Side-chain swaps in a nanobody designed against ribosomal protein L7/L12

The target is 50S ribosomal protein L7/L12 from Candidatus Andersenbacteria, or possibly one domain of it.

Target sequence: MAIDSRTFALIKQRLDEAERNIQFVRQTLDDNKEGESGGIELPETAAALEGERVVEGVFSGQNMIGNDGEEYPVPPNYASKSKLVEGDVLKLTIGTDGSFLYKQISPVERRRVVGTLVVDEDGAFGVKTPEKTFKLLLASVTFYRAQEGDEMTILLPVNGDAQWGAVENVIHH

Starting nanobody, numbered sequentially along the chain: QVQLQESGGGLVQAGGSLRLSCAASGSISSSTVMGWYRQAPGKQREFVAISKGDYEMYAGSVKGRFTISRDNAKNTVYLQMNSLEPEDTAVYYCNVRRGSDSYWGQGTQVTVSA

The predicted pose of the binder on its target:
Amino acid sequence: MAIDSRTFALIKQRLDEAERNIQFVRQTLDDNKEGESGGIELPETAAALEGERVVEGVFSGQNMIGNDGEEYPVPPNYASKSKLVEGDVLKLTIGTDGSFLYKQISPVERRRVVGTLVVDEDGAFGVKTPEKTFKLLLASVTFYRAQEGDEMTILLPVNGDAQWGAVENVIHH
Amino acid sequence: QVQLQESGGGLVQAGGSLRLSCAASGSISSSTVMGWYRQAPGKQREFVAISKGDYEMYAGSVKGRFTISRDNAKNTVYLQMNSLEPEDTAVYYCNVRRGSDSYWGQGTQVTVSA
């Protein structure tokens, strides 16, 4: 059965995209910075690839809200290991292969609060503090190998009504 | 999409043991979070245990009595429940998390008689 030229081009495009995704995952795994993703660093002298997109945005606790009005997923392990805080400004580079590279470019001023790890009925994790219960990324809980009832130090923005806390460390008994 | 089948529930006397199983459709990796929750009559559903790779977390009320384990080759998570008490009576739900997606089983009844 012959494949028409349009269908052939589409199949080839999908294969190329898959190959780039595999390479992205492999480089992320080989990254000595520890994380599922933090992105692939480009050489400092490299010009932007043709068709590459750059979006700046604000970390919302799980995602980046771009200045284009769109919401972009932030890899949970990156957010956890980088201790991203609501309001942090991120730069997202979207490669021609659809890959996402995040860099933190303007962190907000942080305050520290101590609280206790709790888990709600839907399996969501939080830190109970005298102020309120702040949400946590699951990746942060598993990275620190925390247990329900552990004491934790979380980072919050100094100003604003944050819903999410970034785990700084776990305080044992 | 992930489909979950729980089994192993039943009636047991206080002090007894029971092992729950939950088979998941599709591939399960060490990065997949699998867990158990329970809901007693008239109460909110509560956390029991989760597993991710070699990491395990337990609710305080079951720590030391319950053990979560998994067999990734069989796409199955287990909950070994020892030293059961009447307050452990509940419907037990399996949960699987992949990224932002959360999948729940139909539940299996565990009843612990005095």
């Amino acid at each position: 059965m012959a494949i028409d030229s349009r269908t052939f081009a589409l199949i080839k495009q999908r294969l190329d995209e898959a190959e780039r995704n595999i390479q992205f995952v492999r480089q992320t795994l080989d990254d000595n910075k520890e994380g599922e993703s933090g992105g692939i660093e480009l050489p400092e002298t490299a010009a932007a690839l043709e068709g590459e997109r750059v979006v700046e945005g604000v970390f919302s606790g799980q995602n980046m809200i771009g200045n284009d009005g769109e919401e972009y997923p932030v890899p949970p392990n990156y957010a956890s290991k980088s201790k991203l805080v609501e309001g942090d400004v991120l730069k997202l580079t979207i490669g021609t292969d659809g890959s996402f590279l995040y860099k933190q470019i303007s962190p907000v001023e942080r305050r520290r609060v101590v609280g206790t790890l709790v888990v709600d009925e839907d399996g969501a994790f939080g830190v109970k503090t005298p102020e309120k219960t702040f949400k946590l990324l699951l990746a942060s809980v598993t990275f620190y190998r925390a247990q329900e009832g552990d004491e934790m130090t979380i980072l919050l923005p100094v100003n604003g009504d944050a819903q999410w806390g970034a785990v700084e460390n776990v305080i044992h008994h | 999409q992930v489909q979950l089948q729980e089994s192993g529930g039943g009636l047991v006397q206080a002090g007894g043991s029971l092992r729950l199983s939950c088979a998941a459709s599709g591939s399960i990796s060490s990065s997949t979070v699998m867990g158990w929750y329970r809901q007693a009559p008239g109460k909110q559903r509560e956390f029991v245990a989760i597993s991710k790779g070699d990491y395990e977390m337990y609710a305080g009320s079951v720590k030391g009595r319950f053990t979560i384990s998994r067999d990734n080759a069989k796409n199955t998570v287990y909950l070994q429940m020892n030293s059961l008490e009447p307050e452990d009576t509940a419907v037990y739900y399996c949960n699987v998390r992949r990224g932002s997606d959360s999948y729940w089983g139909q539940g299996t009844q565990v009843t612990v008689s005095a």

All structures and binding outcomes here are computed predictions, not measurements.

The first mutant is S31T+I50Q+Y55F. The starting nanobody has no reliable placement on the target, so the old residues have no assignable contacts. Basically, these swaps push predicted binding downward. The mutant also lacks a dependable pose, leaving the decline unexplained, and the starting design remains the running best.

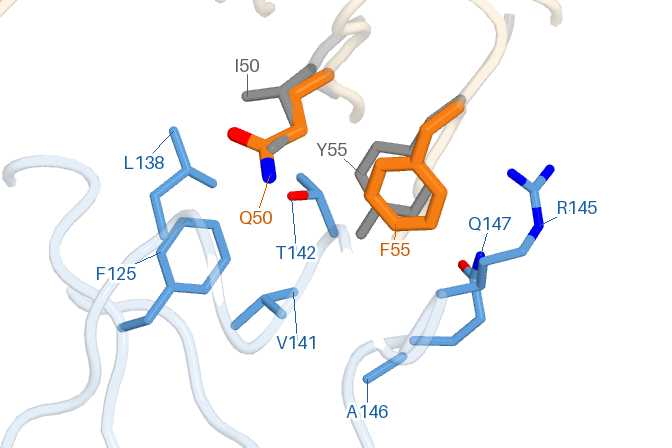
Y55F and I50Q near target Phe125, Val141 and Arg145, with old side chains gray, new ones orange and target residues blue, as in all close-ups. Here and below, any dashes link polar atoms that lie close in one sampled model; the discussion ignores those that don't recur across predictions.

Y55F+Y58H changes two CDR2 tyrosines of that same unplaced design. It is expected to improve binding greatly and becomes the running best. Phe55 rests against target Val141, Thr142 and Arg145, and His58 makes a backbone hydrogen bond to target Gln147. A ring without a hydroxyl may suit this partly nonpolar patch, although Y55F did not rescue the previous mutant.

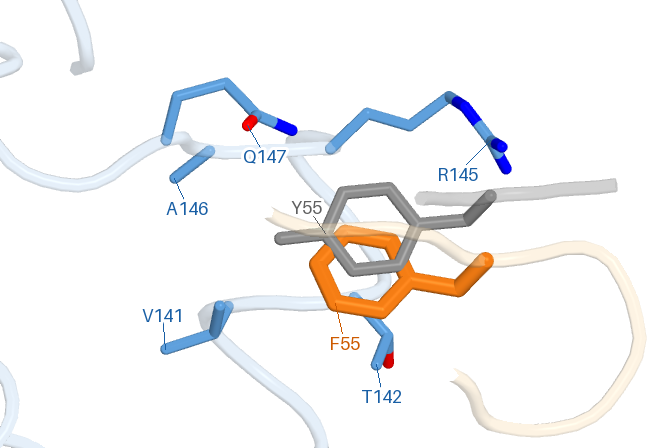
Y55F beside target Val141, Thr142 and Arg145.

In G53E+H58Y+S100D, only the outgoing His58 has a steady contact, its backbone bond to target Gln147. The predicted change in binding is an increase, and all three swaps are carried forward. Tyr58 keeps the bond, Glu53 grazes target Lys33, Asp100 finds no lasting partner, and framework Tyr37 leaves target Glu121. These contacts hardly explain the gain, but histidine at 58 is evidently dispensable.

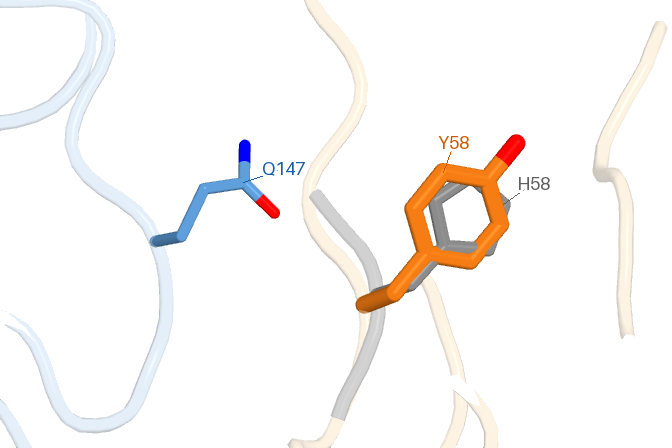
H58Y near target Gln147, with the old binder overlaid on the new pose.

T32A+Y58M replaces Thr32 in CDR1, which has no stable contact, and Tyr58, bonded to target Gln147. Predicted binding goes essentially nowhere, and the running best stands. Ala32 stays unengaged and Met58 retains the bond, as befits a main-chain interaction that needs no aromatic ring.

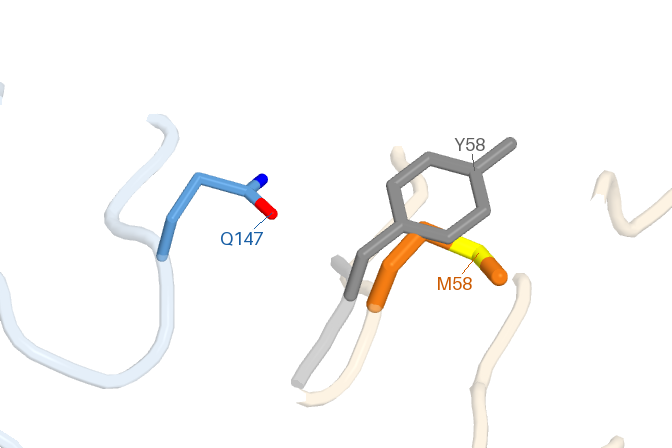
Y58M near target Gln147.

S31N+E56S+A59Y alters Ser31, which brushes target Lys33 and Glu36; Glu56, backbone-bonded to target Gln147; and Ala59, which lightly touches target Glu148. It is expected to weaken binding greatly and is dropped. No credible pose remains. Tyrosine may be too bulky at 59, but no swap is isolated.

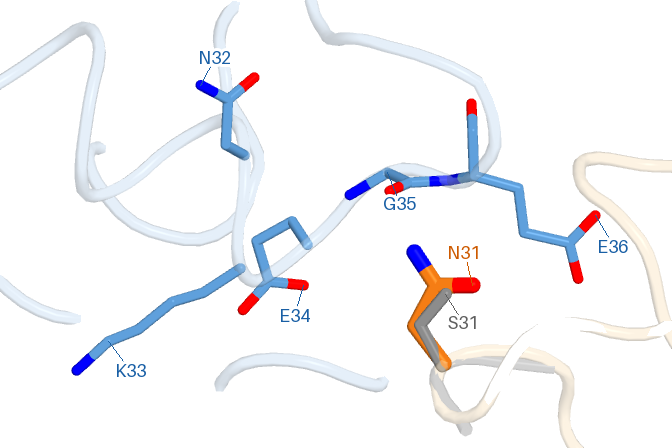
S31N overlaid on the earlier pose, near target Lys33 and Glu36.

D54V+E56D+A59D revisits Glu56 and Ala59, next to target Gln147 and Glu148, and replaces Asp54, which holds target Arg145 by a salt bridge and a backbone hydrogen bond. The predicted change is a large decrease in binding, so the running best is kept. The placement becomes uncertain. Valine cannot pair with the arginine, and Asp59 would bring negative charge near target Glu148; either could contribute.

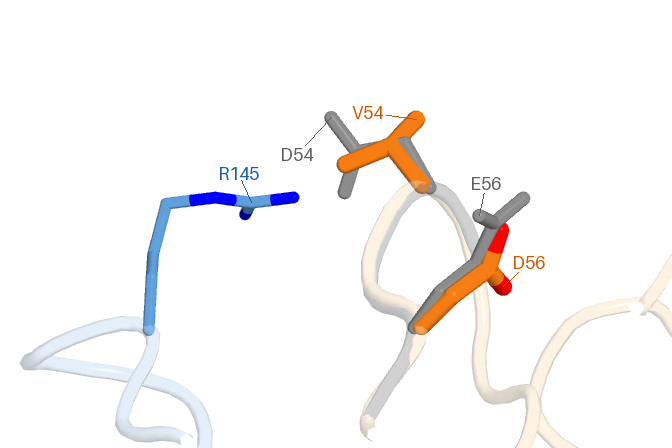
D54V and E56D overlaid on the earlier pose, near target Arg145.

K52S+F55W+R98K changes Lys52, which forms a salt bridge with target Glu34 and leans on Leu138; Phe55, lying against target Val141, Thr142, Arg145 and Ala146; and Arg98 in CDR3, which has no steady partner. Together they push predicted binding downward and are not kept. Trp55 covers the same patch and adds a hydrogen bond to the backbone of target Ala146, while Ser52 and Lys98 make no lasting contact. Binder Val33 now meets target Leu138, and binder Gly60 loses a backbone bond to target Glu148. Serine may be too small and polar to cover the leucine.

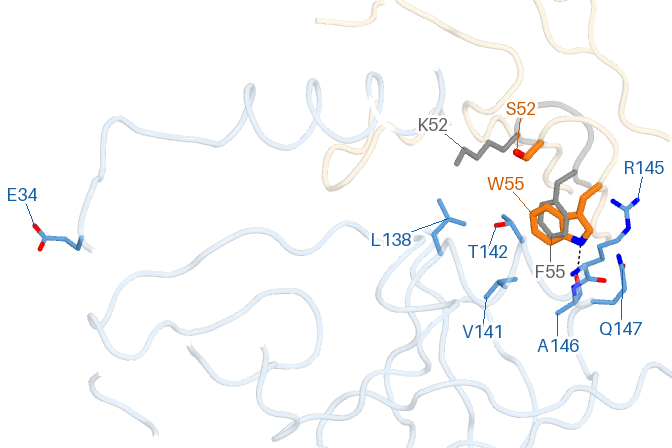
F55W and K52S near target Glu34, Leu138, Val141 and Ala146.

I50Y+K52H+D54Q replaces three CDR2 residues that contact, respectively, target Phe125, Glu34 with Leu138, and Arg145. It is expected to weaken binding sharply and is set aside. The model finds no convincing pose. Crowding by Tyr50 and loss of the charge at 54 are both plausible causes.

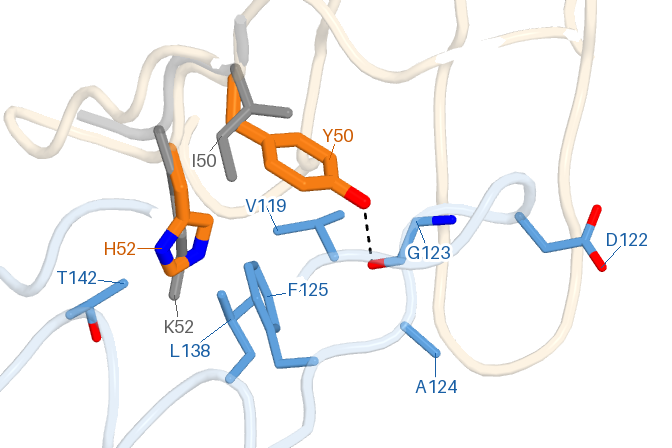
K52H and I50Y near target Phe125 and Leu138.

S31E+M57Y+A59R changes Ser31 and Ala59, lightly touching target Lys33, Glu36 and Glu148, along with Met57, which nestles against target Phe125, Gln147 and Glu148. The computed result is a large drop in binding, and the running best holds. The complex has no reliable arrangement. A rigid ring may fit poorly where flexible methionine sat, and position 59 again gains bulk.

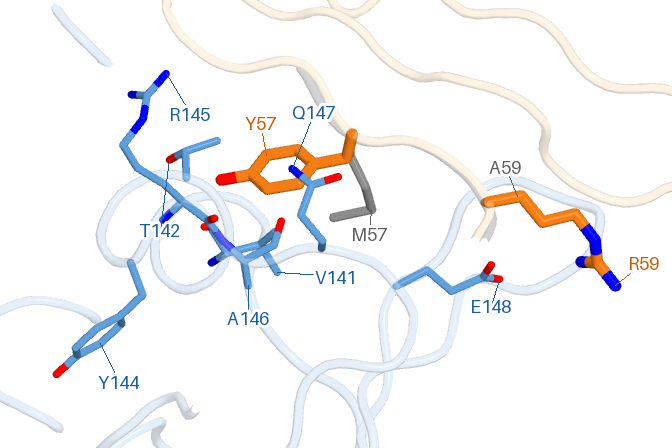
M57Y and A59R overlaid on the earlier pose, near target Gln147 and Glu148.

D54S+Y58M replaces the partners of target Arg145 and Gln147. It pushes predicted binding far downward and is discarded. Both backbone bonds survive, but the salt bridge disappears and Phe55 loses touch with target Ala146. Since Met58 was tolerated earlier, the missing carboxylate at 54 is the likely cause.

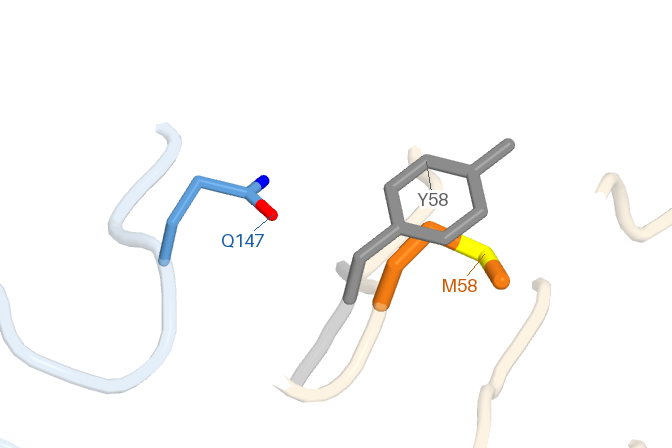
Y58M beside target Gln147.

S29I+Y58R+R98Y alters Ser29, which grazes target Glu36; Tyr58, bonded to target Gln147; and the unengaged Arg98. It is expected to leave binding about as is, so the running best stays. The pose shifts, Ile29 has no steady contact and Tyr98 skims target Asn21. Arg58 preserves the backbone bond, suggesting that this position accepts quite different side chains.

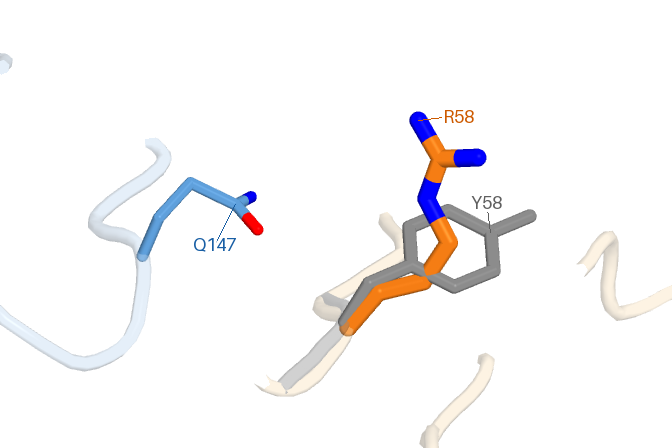
Y58R near target Gln147, with the old binder overlaid on the new pose.

Y58N+A59L changes the neighbors that meet target Gln147 and Glu148. The predicted change in binding is a large decrease, and neither swap is retained. Asn58 and Leu59 keep the old contacts, but framework Phe47 no longer rests on target Glu148. The larger leucine may disturb this corner, although asparagine could share the blame.

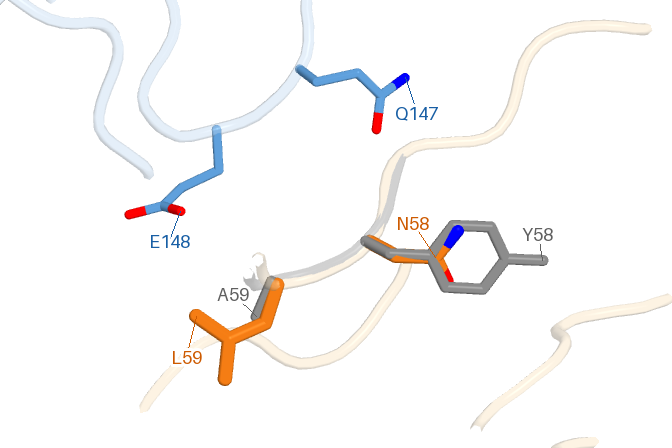
Y58N and A59L near target Gln147 and Glu148, with the old binder overlaid on the new pose.

S31P+R97G replaces Ser31, at the edge of target Lys33 and Glu36, and CDR3 Arg97, which lies against target Gly123 and hydrogen-bonds to its backbone. The pair pushes predicted binding steeply downward and is dropped. No trustworthy pose emerges. Glycine has no side chain to reach the target backbone, and proline may also distort CDR1.

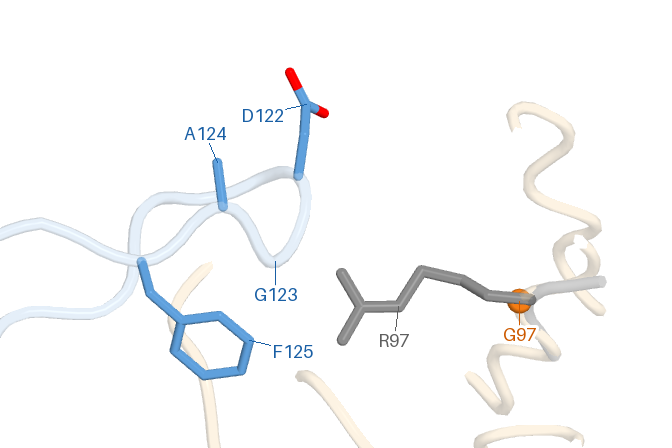
R97G overlaid on the earlier pose, near target Asp122 and Gly123.

T32N+E56S changes the unengaged Thr32 and Glu56, backbone-bonded to target Gln147. It is expected to leave binding much the same, and the running best is unchanged. Asn32 finds no steady partner and Ser56 keeps the bond. The glutamate side chain thus seems unnecessary, pointing to S31N or A59Y in the earlier mutant containing E56S.

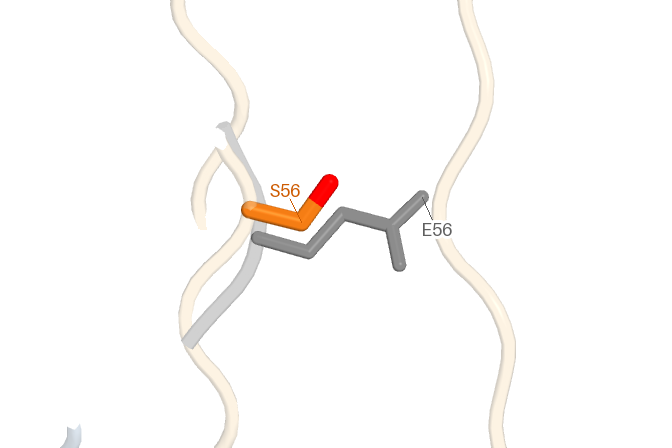
E56S, with no target residue close enough to be drawn.

S31F+E53N+E56G alters Ser31 and Glu53, which both brush target Lys33, and Glu56, bonded to target Gln147. The modelled effect is a large loss of binding, so the mutant is not kept. Its placement is unresolved. Phenylalanine may suit the charged target loop poorly, or glycine may loosen CDR2.

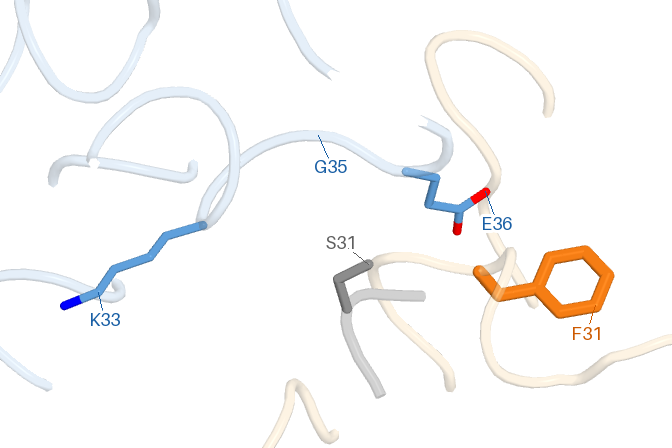
S31F overlaid on the earlier pose, near target Lys33 and Glu36.

K52R+F55L+R98M replaces Lys52, on target Glu34 and Leu138; Phe55, on the target patch around Val141; and the partnerless Arg98. These swaps push predicted binding far downward, leaving the running best in place. There is no dependable pose. Leucine may cover the patch less well than a ring, and arginine may be too large at 52.

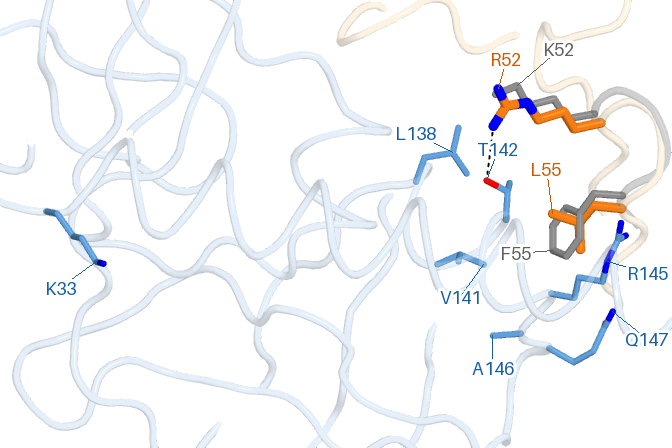
F55L and K52R near target Leu138, Val141 and Arg145.

Y58N+R97N changes the residues hydrogen-bonded to target Gln147 and Gly123. It is expected to weaken binding greatly and is discarded. Both bonds vanish as the pose shifts. Asn58 just reaches target Glu148, Asn97 and binder Val33 meet target Leu138, and Lys52 engages target Thr142. Framework Arg45 releases target Glu121 and Asp122, and Phe47 leaves target Glu148. Arg97 may help hold the binder in register, though Asn58 also appeared in an earlier decline.

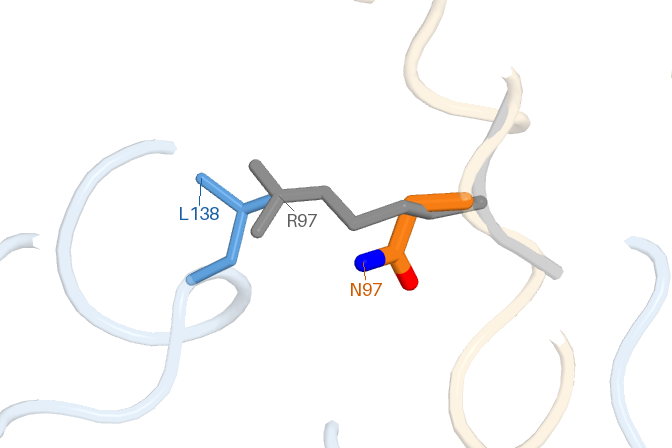
R97N near target Leu138, with the old binder overlaid on the new pose.

S31G+K52V+R98L replaces Ser31, grazing target Lys33 and Glu36; Lys52, on target Glu34 and Leu138; and the unengaged Arg98. The predicted change in binding is an increase, and this mutant becomes the running best. Val52 keeps the contact with target Leu138 without the salt bridge, Gly31 and Leu98 have no steady contacts, and Phe55 leaves target Ala146. Compact nonpolar packing at 52 seems to matter more than charge, though the gain belongs to the three swaps together.

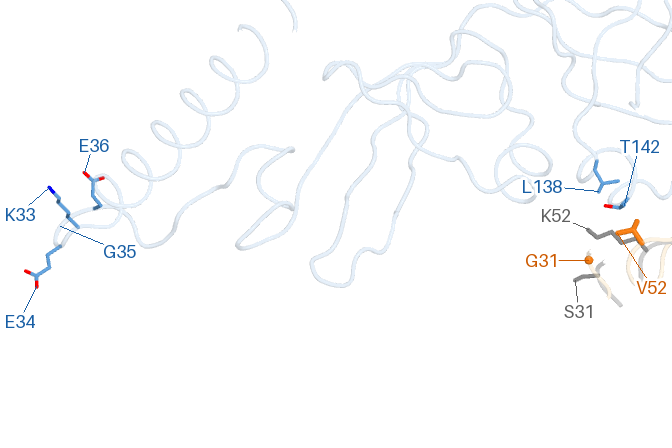
K52V and S31G near target Lys33, Glu34, Glu36 and Leu138.

This mutant is the best overall, differing from the start by S31G+K52V+G53E+Y55F+R98L+S100D. Its predicted binding is far better than the starting design's, and its modelled interface is moderately confident.

Final sequence: QVQLQESGGGLVQAGGSLRLSCAASGSISSGTVMGWYRQAPGKQREFVAISVEDFEMYAGSVKGRFTISRDNAKNTVYLQMNSLEPEDTAVYYCNVRLGDDSYWGQGTQVTVSA

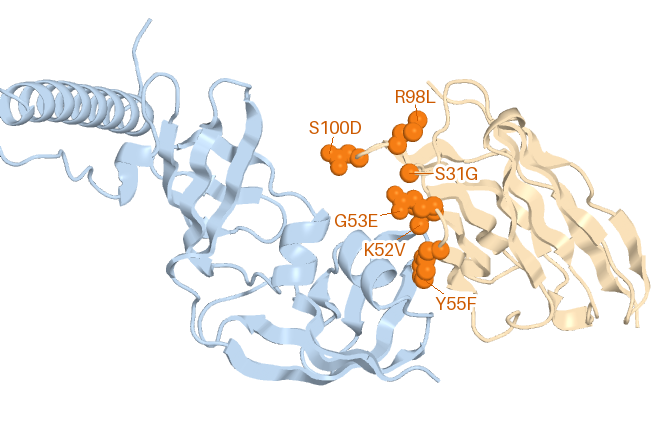
The final complex, with the target pale blue, the binder pale orange and side chains that differ from the start as orange spheres.

The predictions favor an interface centered on CDR2: Phe55 against target Val141, Thr142 and Arg145, acidic Asp54 paired with target Arg145, compact Val52 on target Leu138, and nonpolar Ile50 and Met57 on target Phe125. Positions 56 and 58 bind target Gln147 through the backbone and tolerate some variety, including serine at 56 and methionine or arginine at 58. Arg97 and framework Tyr37, Gln44, Arg45 and Trp104 hold the target stretch from Glu121 to Gly123, while Phe47 covers target Val119 and Glu148. Although the evidence comes from combined swaps, the predictions argue against removing the charge at 54, shortening Arg97, enlarging Ala59 or Ser31, and placing asparagine at 58.